The target is a bacterial family 25 glycosyltransferase, or possibly one domain of it.

Target sequence: MEKVKVFIINLERSEDRKKIMQEQIQKLFTYNPNLKNQLEFKFFKAIDGSKNEHLQFKSHFPWWCQLVLGRELSDSEKSCFASHYSLWKKCQELNNPIIILEDDVIFSDEFLNNSNIIEKLLNSNYEYIRFYYLFDKRIHHLNNNFYISYENTGGTQGYFIHPNAAKKFIKKAKYWFKPVDDYMDMYYYNKIQNIIYKPFLLDLSHMETTITQRKKKLNIPSKIIREVARFYFSTLRFIFTKKYH

Starting nanobody, numbered sequentially along the chain: QVQLQESGGGLVQAGGSLTLSCAVSGLTLRHITMGWFRQAPGKEREFVAAILRYLGSTYYTDSVKGRFTISRDNAKNTVFLQMNSLKPEDTAVYYCAAVDGVPIDEIPTAAPYAYWGQGTQVTVSS

The predicted pose of the binder on its target:
Amino acid sequence: MEKVKVFIINLERSEDRKKIMQEQIQKLFTYNPNLKNQLEFKFFKAIDGSKNEHLQFKSHFPWWCQLVLGRELSDSEKSCFASHYSLWKKCQELNNPIIILEDDVIFSDEFLNNSNIIEKLLNSNYEYIRFYYLFDKRIHHLNNNFYISYENTGGTQGYFIHPNAAKKFIKKAKYWFKPVDDYMDMYYYNKIQNIIYKPFLLDLSHMETTITQRKKKLNIPSKIIREVARFYFSTLRFIFTKKYH
Amino acid sequence: QVQLQESGGGLVQAGGSLTLSCAVSGLTLRHITMGWFRQAPGKEREFVAAILRYLGSTYYTDSVKGRFTISRDNAKNTVFLQMNSLKPEDTAVYYCAAVDGVPIDEIPTAAPYAYWGQGTQVTVSS
Repeated sequence: MEKVKVFIINLERSEDRKKIMQEQIQKLFTYNPNLKNQLEFKFFKAIDGSKNEHLQFKSHFPWWCQLVLGRELSDSEKSCFASHYSLWKKCQELNNPIIILEDDVIFSDEFLNNSNIIEKLLNSNYEYIRFYYLFDKRIHHLNNNFYISYENTGGTQGYFIHPNAAKKFIKKAKYWFKPVDDYMDMYYYNKIQNIIYKPFLLDLSHMETTITQRKKKLNIPSKIIREVARFYFSTLRFIFTKKYH
Repeated sequence: QVQLQESGGGLVQAGGSLTLSCAVSGLTLRHITMGWFRQAPGKEREFVAAILRYLGSTYYTDSVKGRFTISRDNAKNTVFLQMNSLKPEDTAVYYCAAVDGVPIDEIPTAAPYAYWGQGTQVTVSS
């Protein structure tokens, strides 16, 4: 029986986070022993912006990001995007659904106590399912534990993803002009439904995220160019929401 | 073009064994949930067994549990139903069925399954 691979994005120098996540995995297998036969956890070496490893991806850094976003992405934001992008490619290579986790999460009671959780995800027909989000926004119930969002909910703490969704995320990520969590909320652009599992499968740990600690680049003062870009994406969102909502 | 082709049915004495096969074309077996259903004359189609996509978890109706085994061979794109300790009440037309995914609580329900084979007769004599 082949297991579902769970990739944990971890900076190589962050041994304390790795140890805490290993303890979380052990707790998960203790509370939900069925998962020992269903999940294979792997630490994935995060792209380290402090070591300039994000520069391997510089063909994805548009010179025009300052014009349309009003700022550049930070090295941390580029590195986070690169880590998720690399795992989307891995998902395509494996040609199987995977789970992607950041290294600062706690498995919730729903994850610990639901012996059928992985089969529920695998058999839902949803291709991208979020385990958590940052911003409390309107969501709409679909069926069972699944909800859909048409809002910017933020966060990349953990999600389940099929190869087809990974392919679509990659296809529209030729240029990285938004933080990766904002990009993944852009269902009207990348055509991937933003599905949320409730109750949440993850909680946040007490550890701060590396992205929140990065300094942002100075904004470009050209308000007109930013308003044109905002208008374009608002129009796409409106058209998509009307077509499918 | 999705096709499901059952084979391996026939006449067998009570207590005997039989293996049904379901050859799948047009779908990749690993990515779909497969079920076996049966229909006796004058009765509604009933669930027998299922094997879920990816992990291959198995589900059985109570009357066959411990006697029947569903399995798959992803390389041959074929699902099997091994039927042991057969009883006259197992006499039915057996159908394989396929679906991309189905909620766990709907696995024993025929309605979600999108593709069906033509069926193979199993007759268990006393």

All structures and binding outcomes here come from computation, and none has been measured.

The first mutant, Leu52Phe/Arg53Ser in the binder's CDR2, is expected to hurt badly. In the starting design, Leu52 grazes target Glu119 and Asn123, while Arg53 hydrogen-bonds to the backbone of target Leu122. The mutant cannot be placed reliably. Serine is probably too short for that bond, and phenylalanine may crowd its neighbours.

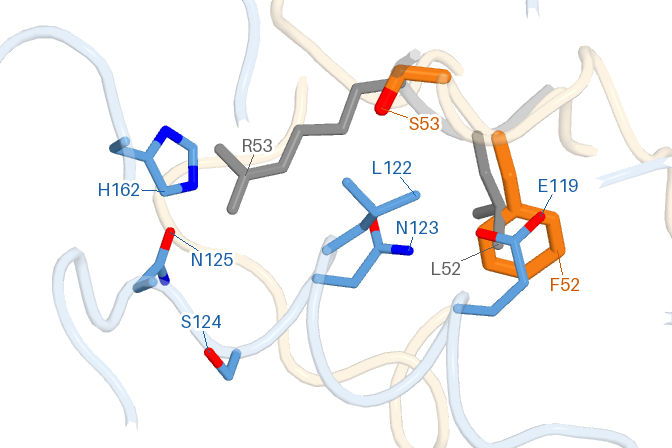
Leu52Phe/Arg53Ser is overlaid on the earlier pose near target Glu119, Leu122 and Asn123, with old side chains gray, new ones orange and target residues blue. The close-ups each come from a single predicted structure, whose polar contacts are dashed; the text follows the consensus of the predictions, so the two can differ.

With Tyr54Thr/Leu55Ile, also in CDR2, predicted binding is greatly reduced. Tyr54 lies against target Pro97, Leu122 and His162, and Leu55 against target Met1, Gln38, Glu119 and Leu122. No dependable pose remains. Both replacements branch close to the backbone and may fit this largely nonpolar patch poorly.

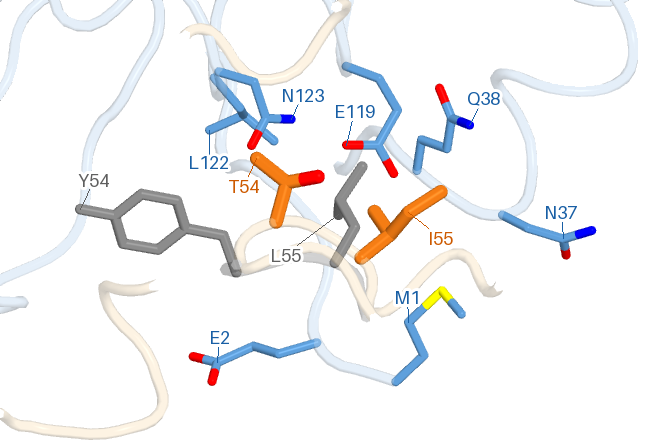
Tyr54Thr/Leu55Ile is laid onto the earlier pose beside target Met1, Gln38, Glu119 and Leu122.

His31Arg/Ser57Thr is expected to help. In CDR1, His31 only brushes target Asn95 and Asn96, whereas the longer arginine hydrogen-bonds to both the backbone and side chain of Asn95. In CDR2, Thr57 keeps serine's hydrogen bond to target Glu119 and adds packing there, plausibly through its extra methyl group. Either could explain the gain, and both are carried forward.

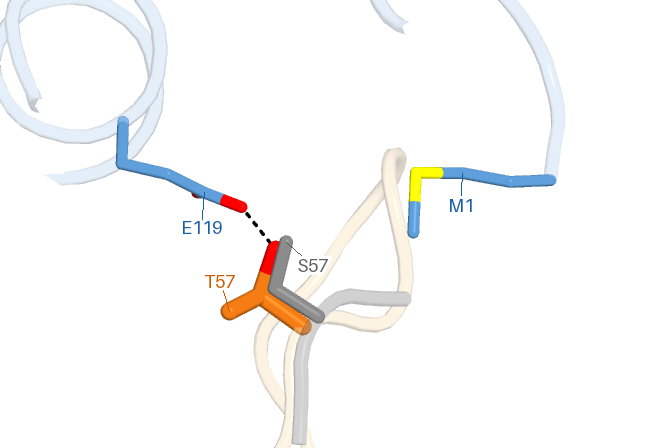
Ser57Thr is shown with target Met1 and Glu119.

Predicted binding is sharply reduced by Leu52Asp/Val102Arg. In the best design so far, Leu52 rests on target Glu119 and Asn123, and Val102 in CDR3 forms a backbone-to-backbone hydrogen bond with Asn123. The mutant's placement is uncertain. Aspartate beside a glutamate invites repulsion, though the bulky arginine could also disturb CDR3.

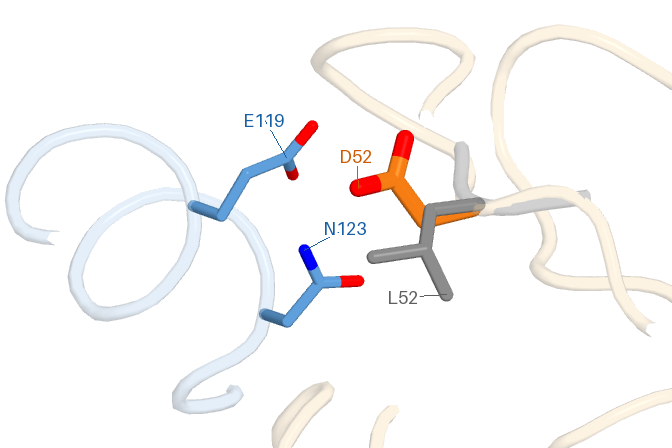
Leu52Asp is superimposed on the earlier pose next to target Glu119 and Asn123.

Tyr54Ser/Asp105Ala is expected to hurt severely, and yields no trustworthy complex. Asp105 in CDR3 hardly reaches target Asn144, so the likelier cause is the loss of the Tyr54 ring, whose broad surface serine cannot replace.

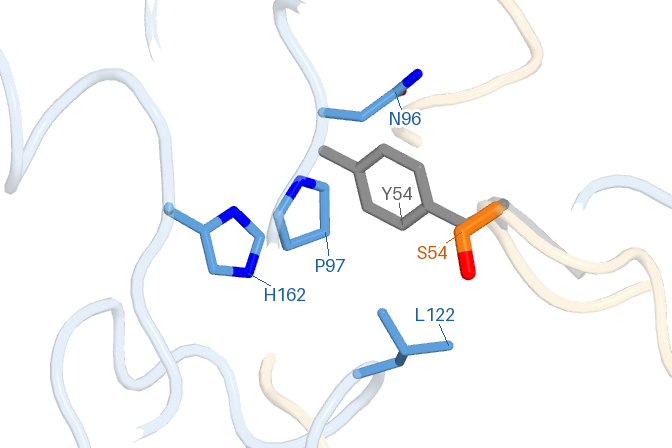
Tyr54Ser is overlaid on the earlier pose by target Pro97, Leu122 and His162.

For Leu52Arg/Arg53Lys, predicted binding is much reduced. Arg52 retains leucine's packing and adds a hydrogen bond to target Asn123. Lys53 keeps the bond to the Leu122 backbone, lies against Asn123 and bonds to target Asn125. In CDR3, however, Gly101 loses its backbone bond to Asn125, and Ile104 trades target Glu119 for Asn116. These shifts do not clearly explain so large a drop, but they show that new hydrogen bonds need not make a better design.

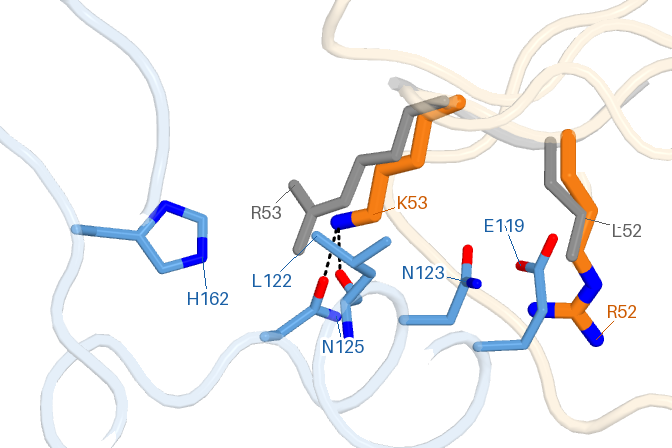
Leu52Arg/Arg53Lys appears with target Glu119, Leu122, Asn123 and Asn125.

Tyr54His/Gly101Ser is expected to hurt a great deal. The packing of Tyr54 and the backbone bond from Gly101 to target Asn125 give way to an unreliable pose. Histidine is smaller and more polar than tyrosine, and serine may disfavor a backbone shape that glycine allows.

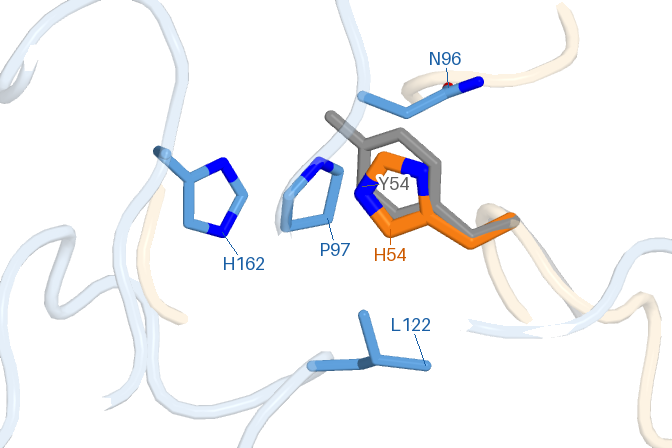
Tyr54His is placed on the earlier pose near target Pro97, Leu122 and His162.

Predicted binding is improved by Arg30Ser/Pro108Gly. Arg30 in CDR1, which bonded to target Asn96 at the start, by now only skims Glu2, Asn95 and Asn96. Ser30 makes no lasting contact, nor does CDR3 position 108 before or after. Elsewhere, Arg31 gains packing on target Asn95 and Tyr54 on target Met1, while Leu55 shifts from Met1 to Lys3. The benefit may therefore come from the loops settling differently. Both mutations join the best design so far.

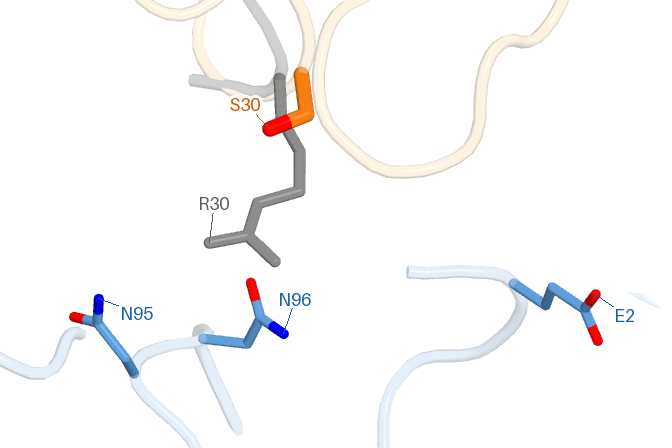
Arg30Ser is shown beside target Glu2, Asn95 and Asn96.

Arg53Gly/Pro103Ala leaves predicted binding far lower, with no credible placement. Arg53 now hydrogen-bonds to target Asn125 as well as the Leu122 backbone, and glycine has no side chain to do either. Pro103 scarcely meets target Asn123 and Asn144, but may help hold CDR3 in shape.

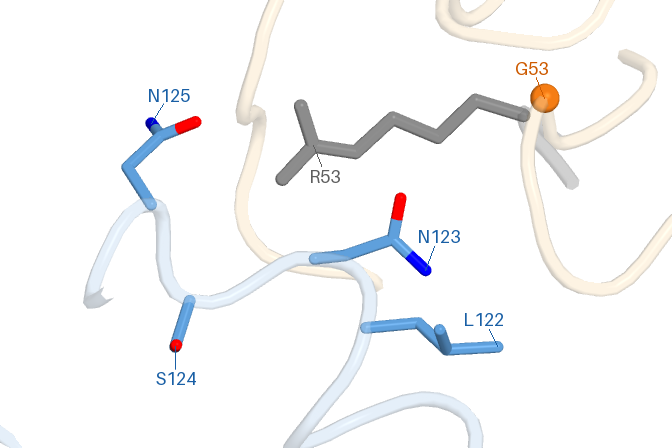
Arg53Gly is laid onto the earlier pose near target Leu122, Asn123 and Asn125.

Ser30Gly/Ile104Leu is expected to help. Position 30 stays free of steady contact. Ile104 lies against target Glu119 and Lys120, and leucine keeps both while also reaching Asn116, although binder Leu52 loses its packing on Glu119. Branching farther from the backbone may suit leucine to the nonpolar stems of these helical side chains. The pair is kept, with neither mutation tested alone.

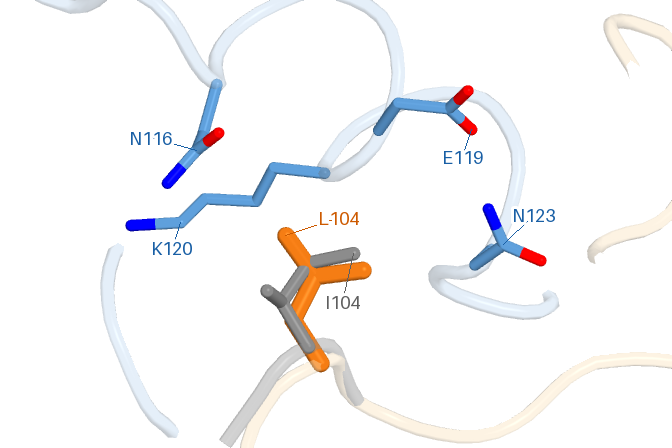
Ile104Leu is shown against target Asn116, Glu119 and Lys120.

With Thr33Ser/Tyr54Val, predicted binding is strongly reduced and the pose becomes doubtful. Thr33 in CDR1, initially hydrogen-bonded to target Asn123, now has only a glancing contact there. Tyr54 spans target Met1, Pro97, Leu122 and His162, and valine, though hydrophobic, is probably too small to cover them.

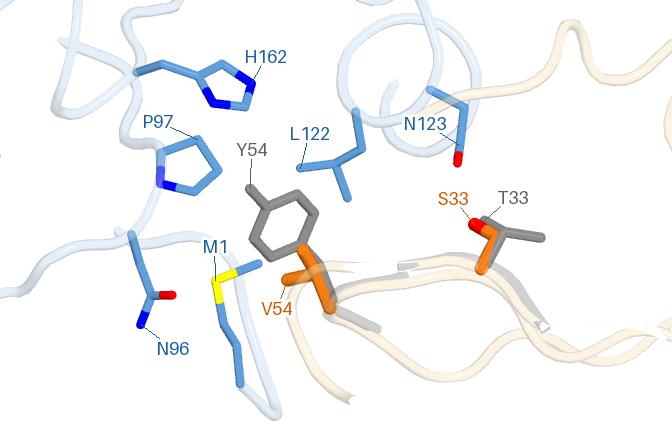
Thr33Ser/Tyr54Val is overlaid on the earlier pose with target Met1, Pro97, Leu122, Asn123 and His162.

Thr33Leu/Leu104Asn is expected to hurt considerably, and the complex cannot be modelled with confidence. Leucine adds bulk where Thr33 just meets target Asn123. Asparagine replaces the hydrocarbon lying on target Asn116, Glu119 and Lys120 with an amide, which may be costly to bury.

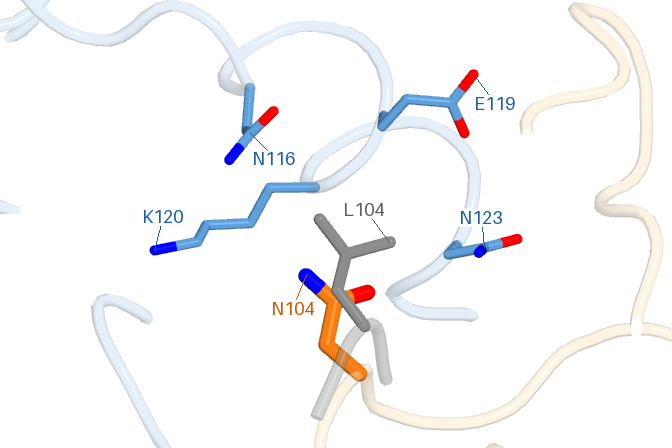
Leu104Asn is shown with target Asn116, Glu119 and Lys120.

Predicted binding is also heavily reduced for Leu52Lys/Leu104Lys. Leu52 rests on target Asn123 and Leu104 on the same helix, but the mutant finds no convincing pose. Lysine might pair with target Glu119, yet it also brings positive charge near target Lys120. Nonpolar packing seems the better match.

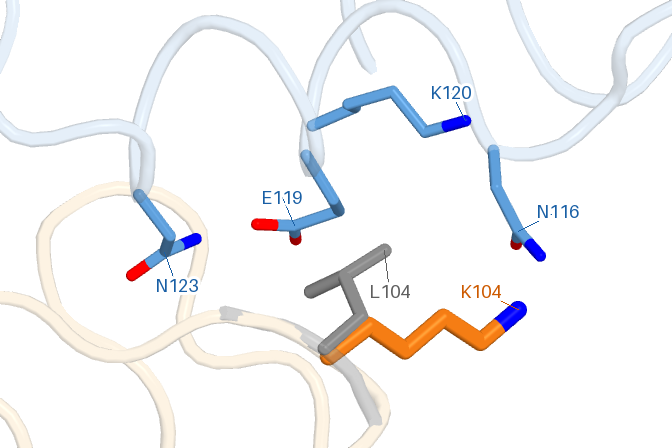
Leu52Lys/Leu104Lys is represented by Leu104Lys on the earlier pose, near target Asn116, Glu119 and Lys120.

Arg31Phe/Asp105Asn is expected to hurt markedly. Arg31 packs against target Asn95 and bonds to its backbone, whereas phenylalanine has no side-chain donor and only grazes Asn95 and Asn96. Asn105 loses aspartate's faint contact with target Asn144. The change at 31 looks the more likely cause.

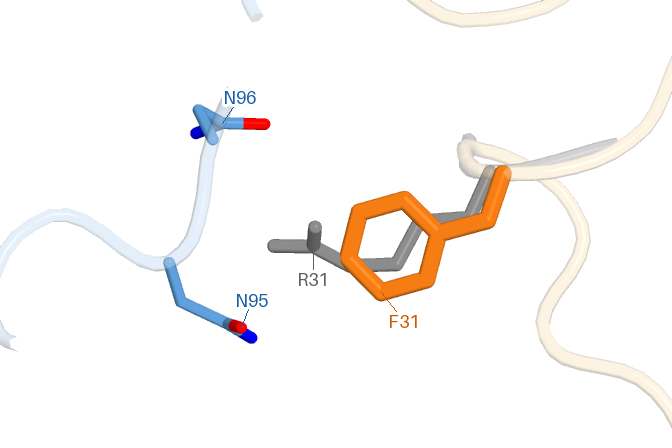
Arg31Phe appears beside target Asn95 and Asn96.

Arg53Ile/Tyr54Pro leaves predicted binding greatly reduced and the binder's position unresolved. Isoleucine cannot make arginine's hydrogen bonds to target Leu122 and Asn125. Proline removes the aromatic packing and may also bend CDR2.

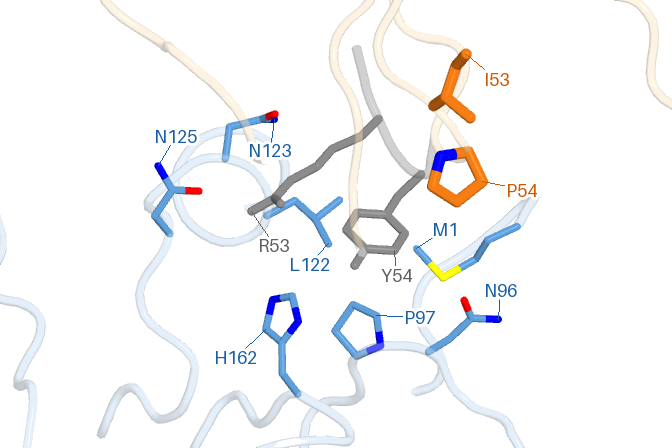
Arg53Ile/Tyr54Pro is superimposed on the earlier pose near target Pro97, Leu122, Asn125 and His162.

Tyr54Ser/Leu104Ala is expected to hurt badly, again without a reliable pose. It trims both the ring beside target Pro97 and Leu122 and the leucine lying along target Asn116, Glu119 and Lys120, probably leaving both patches underfilled.

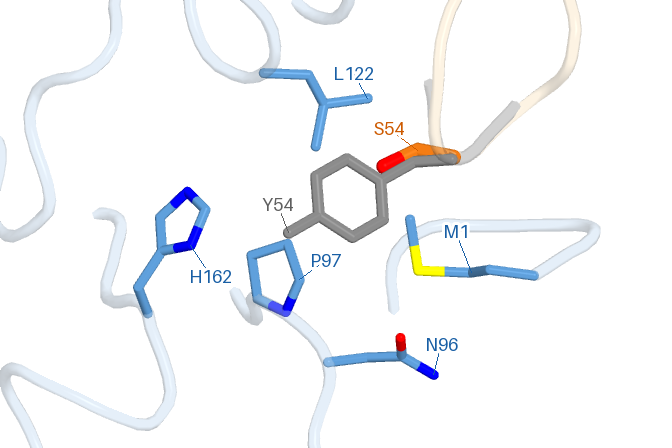
Tyr54Ser is placed on the earlier pose by target Met1, Pro97, Leu122 and His162.

The best design overall carries Arg30Gly/His31Arg/Ser57Thr/Ile104Leu/Pro108Gly. Its interface is modelled with confidence, and its predicted binding is much improved over the start.

Final sequence: QVQLQESGGGLVQAGGSLTLSCAVSGLTLGRITMGWFRQAPGKEREFVAAILRYLGTTYYTDSVKGRFTISRDNAKNTVFLQMNSLKPEDTAVYYCAAVDGVPLDEIGTAAPYAYWGQGTQVTVSS

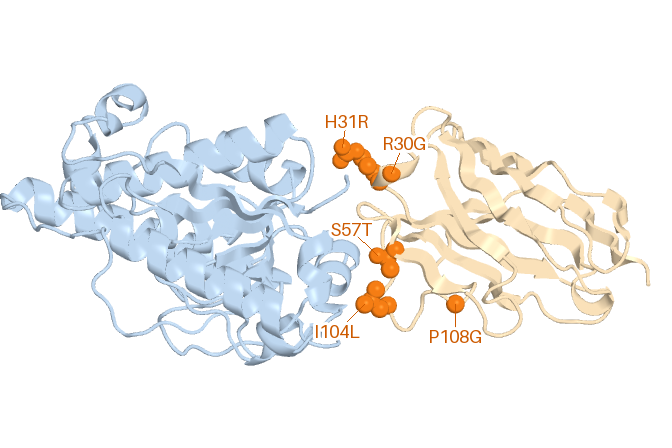
The final complex shows the target in pale blue, the binder in pale orange and the side chains changed from the start as orange spheres.

For this target, the predictions favor a binder that covers the helix running from Asn116 to Asn123 and hydrogen-bonds to the neighbouring loops. The nonpolar core is binder Tyr54, a large ring over target Met1, Pro97, Leu122 and His162, together with Leu55 against target Lys3, Gln38, Glu119 and Leu122. Binder positions 52 and 104 favor aliphatic side chains, with leucine at each in the best design.

Around this core, the predictions favor long hydrogen-bond donors: binder Arg31 for target Asn95, and binder Arg53 for the target's Leu122 backbone and Asn125. Binder Thr57 offers a small hydroxyl side chain to target Glu119, and binder Gly101 bonds through its backbone to Asn125. Positions 30 and 108 tolerate glycine.

The predictions argue against shrinking Tyr54, replacing Arg53, removing the donor at 31, or putting charged or polar residues at 52 and 104. Because every mutant pairs two mutations, these preferences remain inferences, best supported at positions where several different replacements accompany a loss.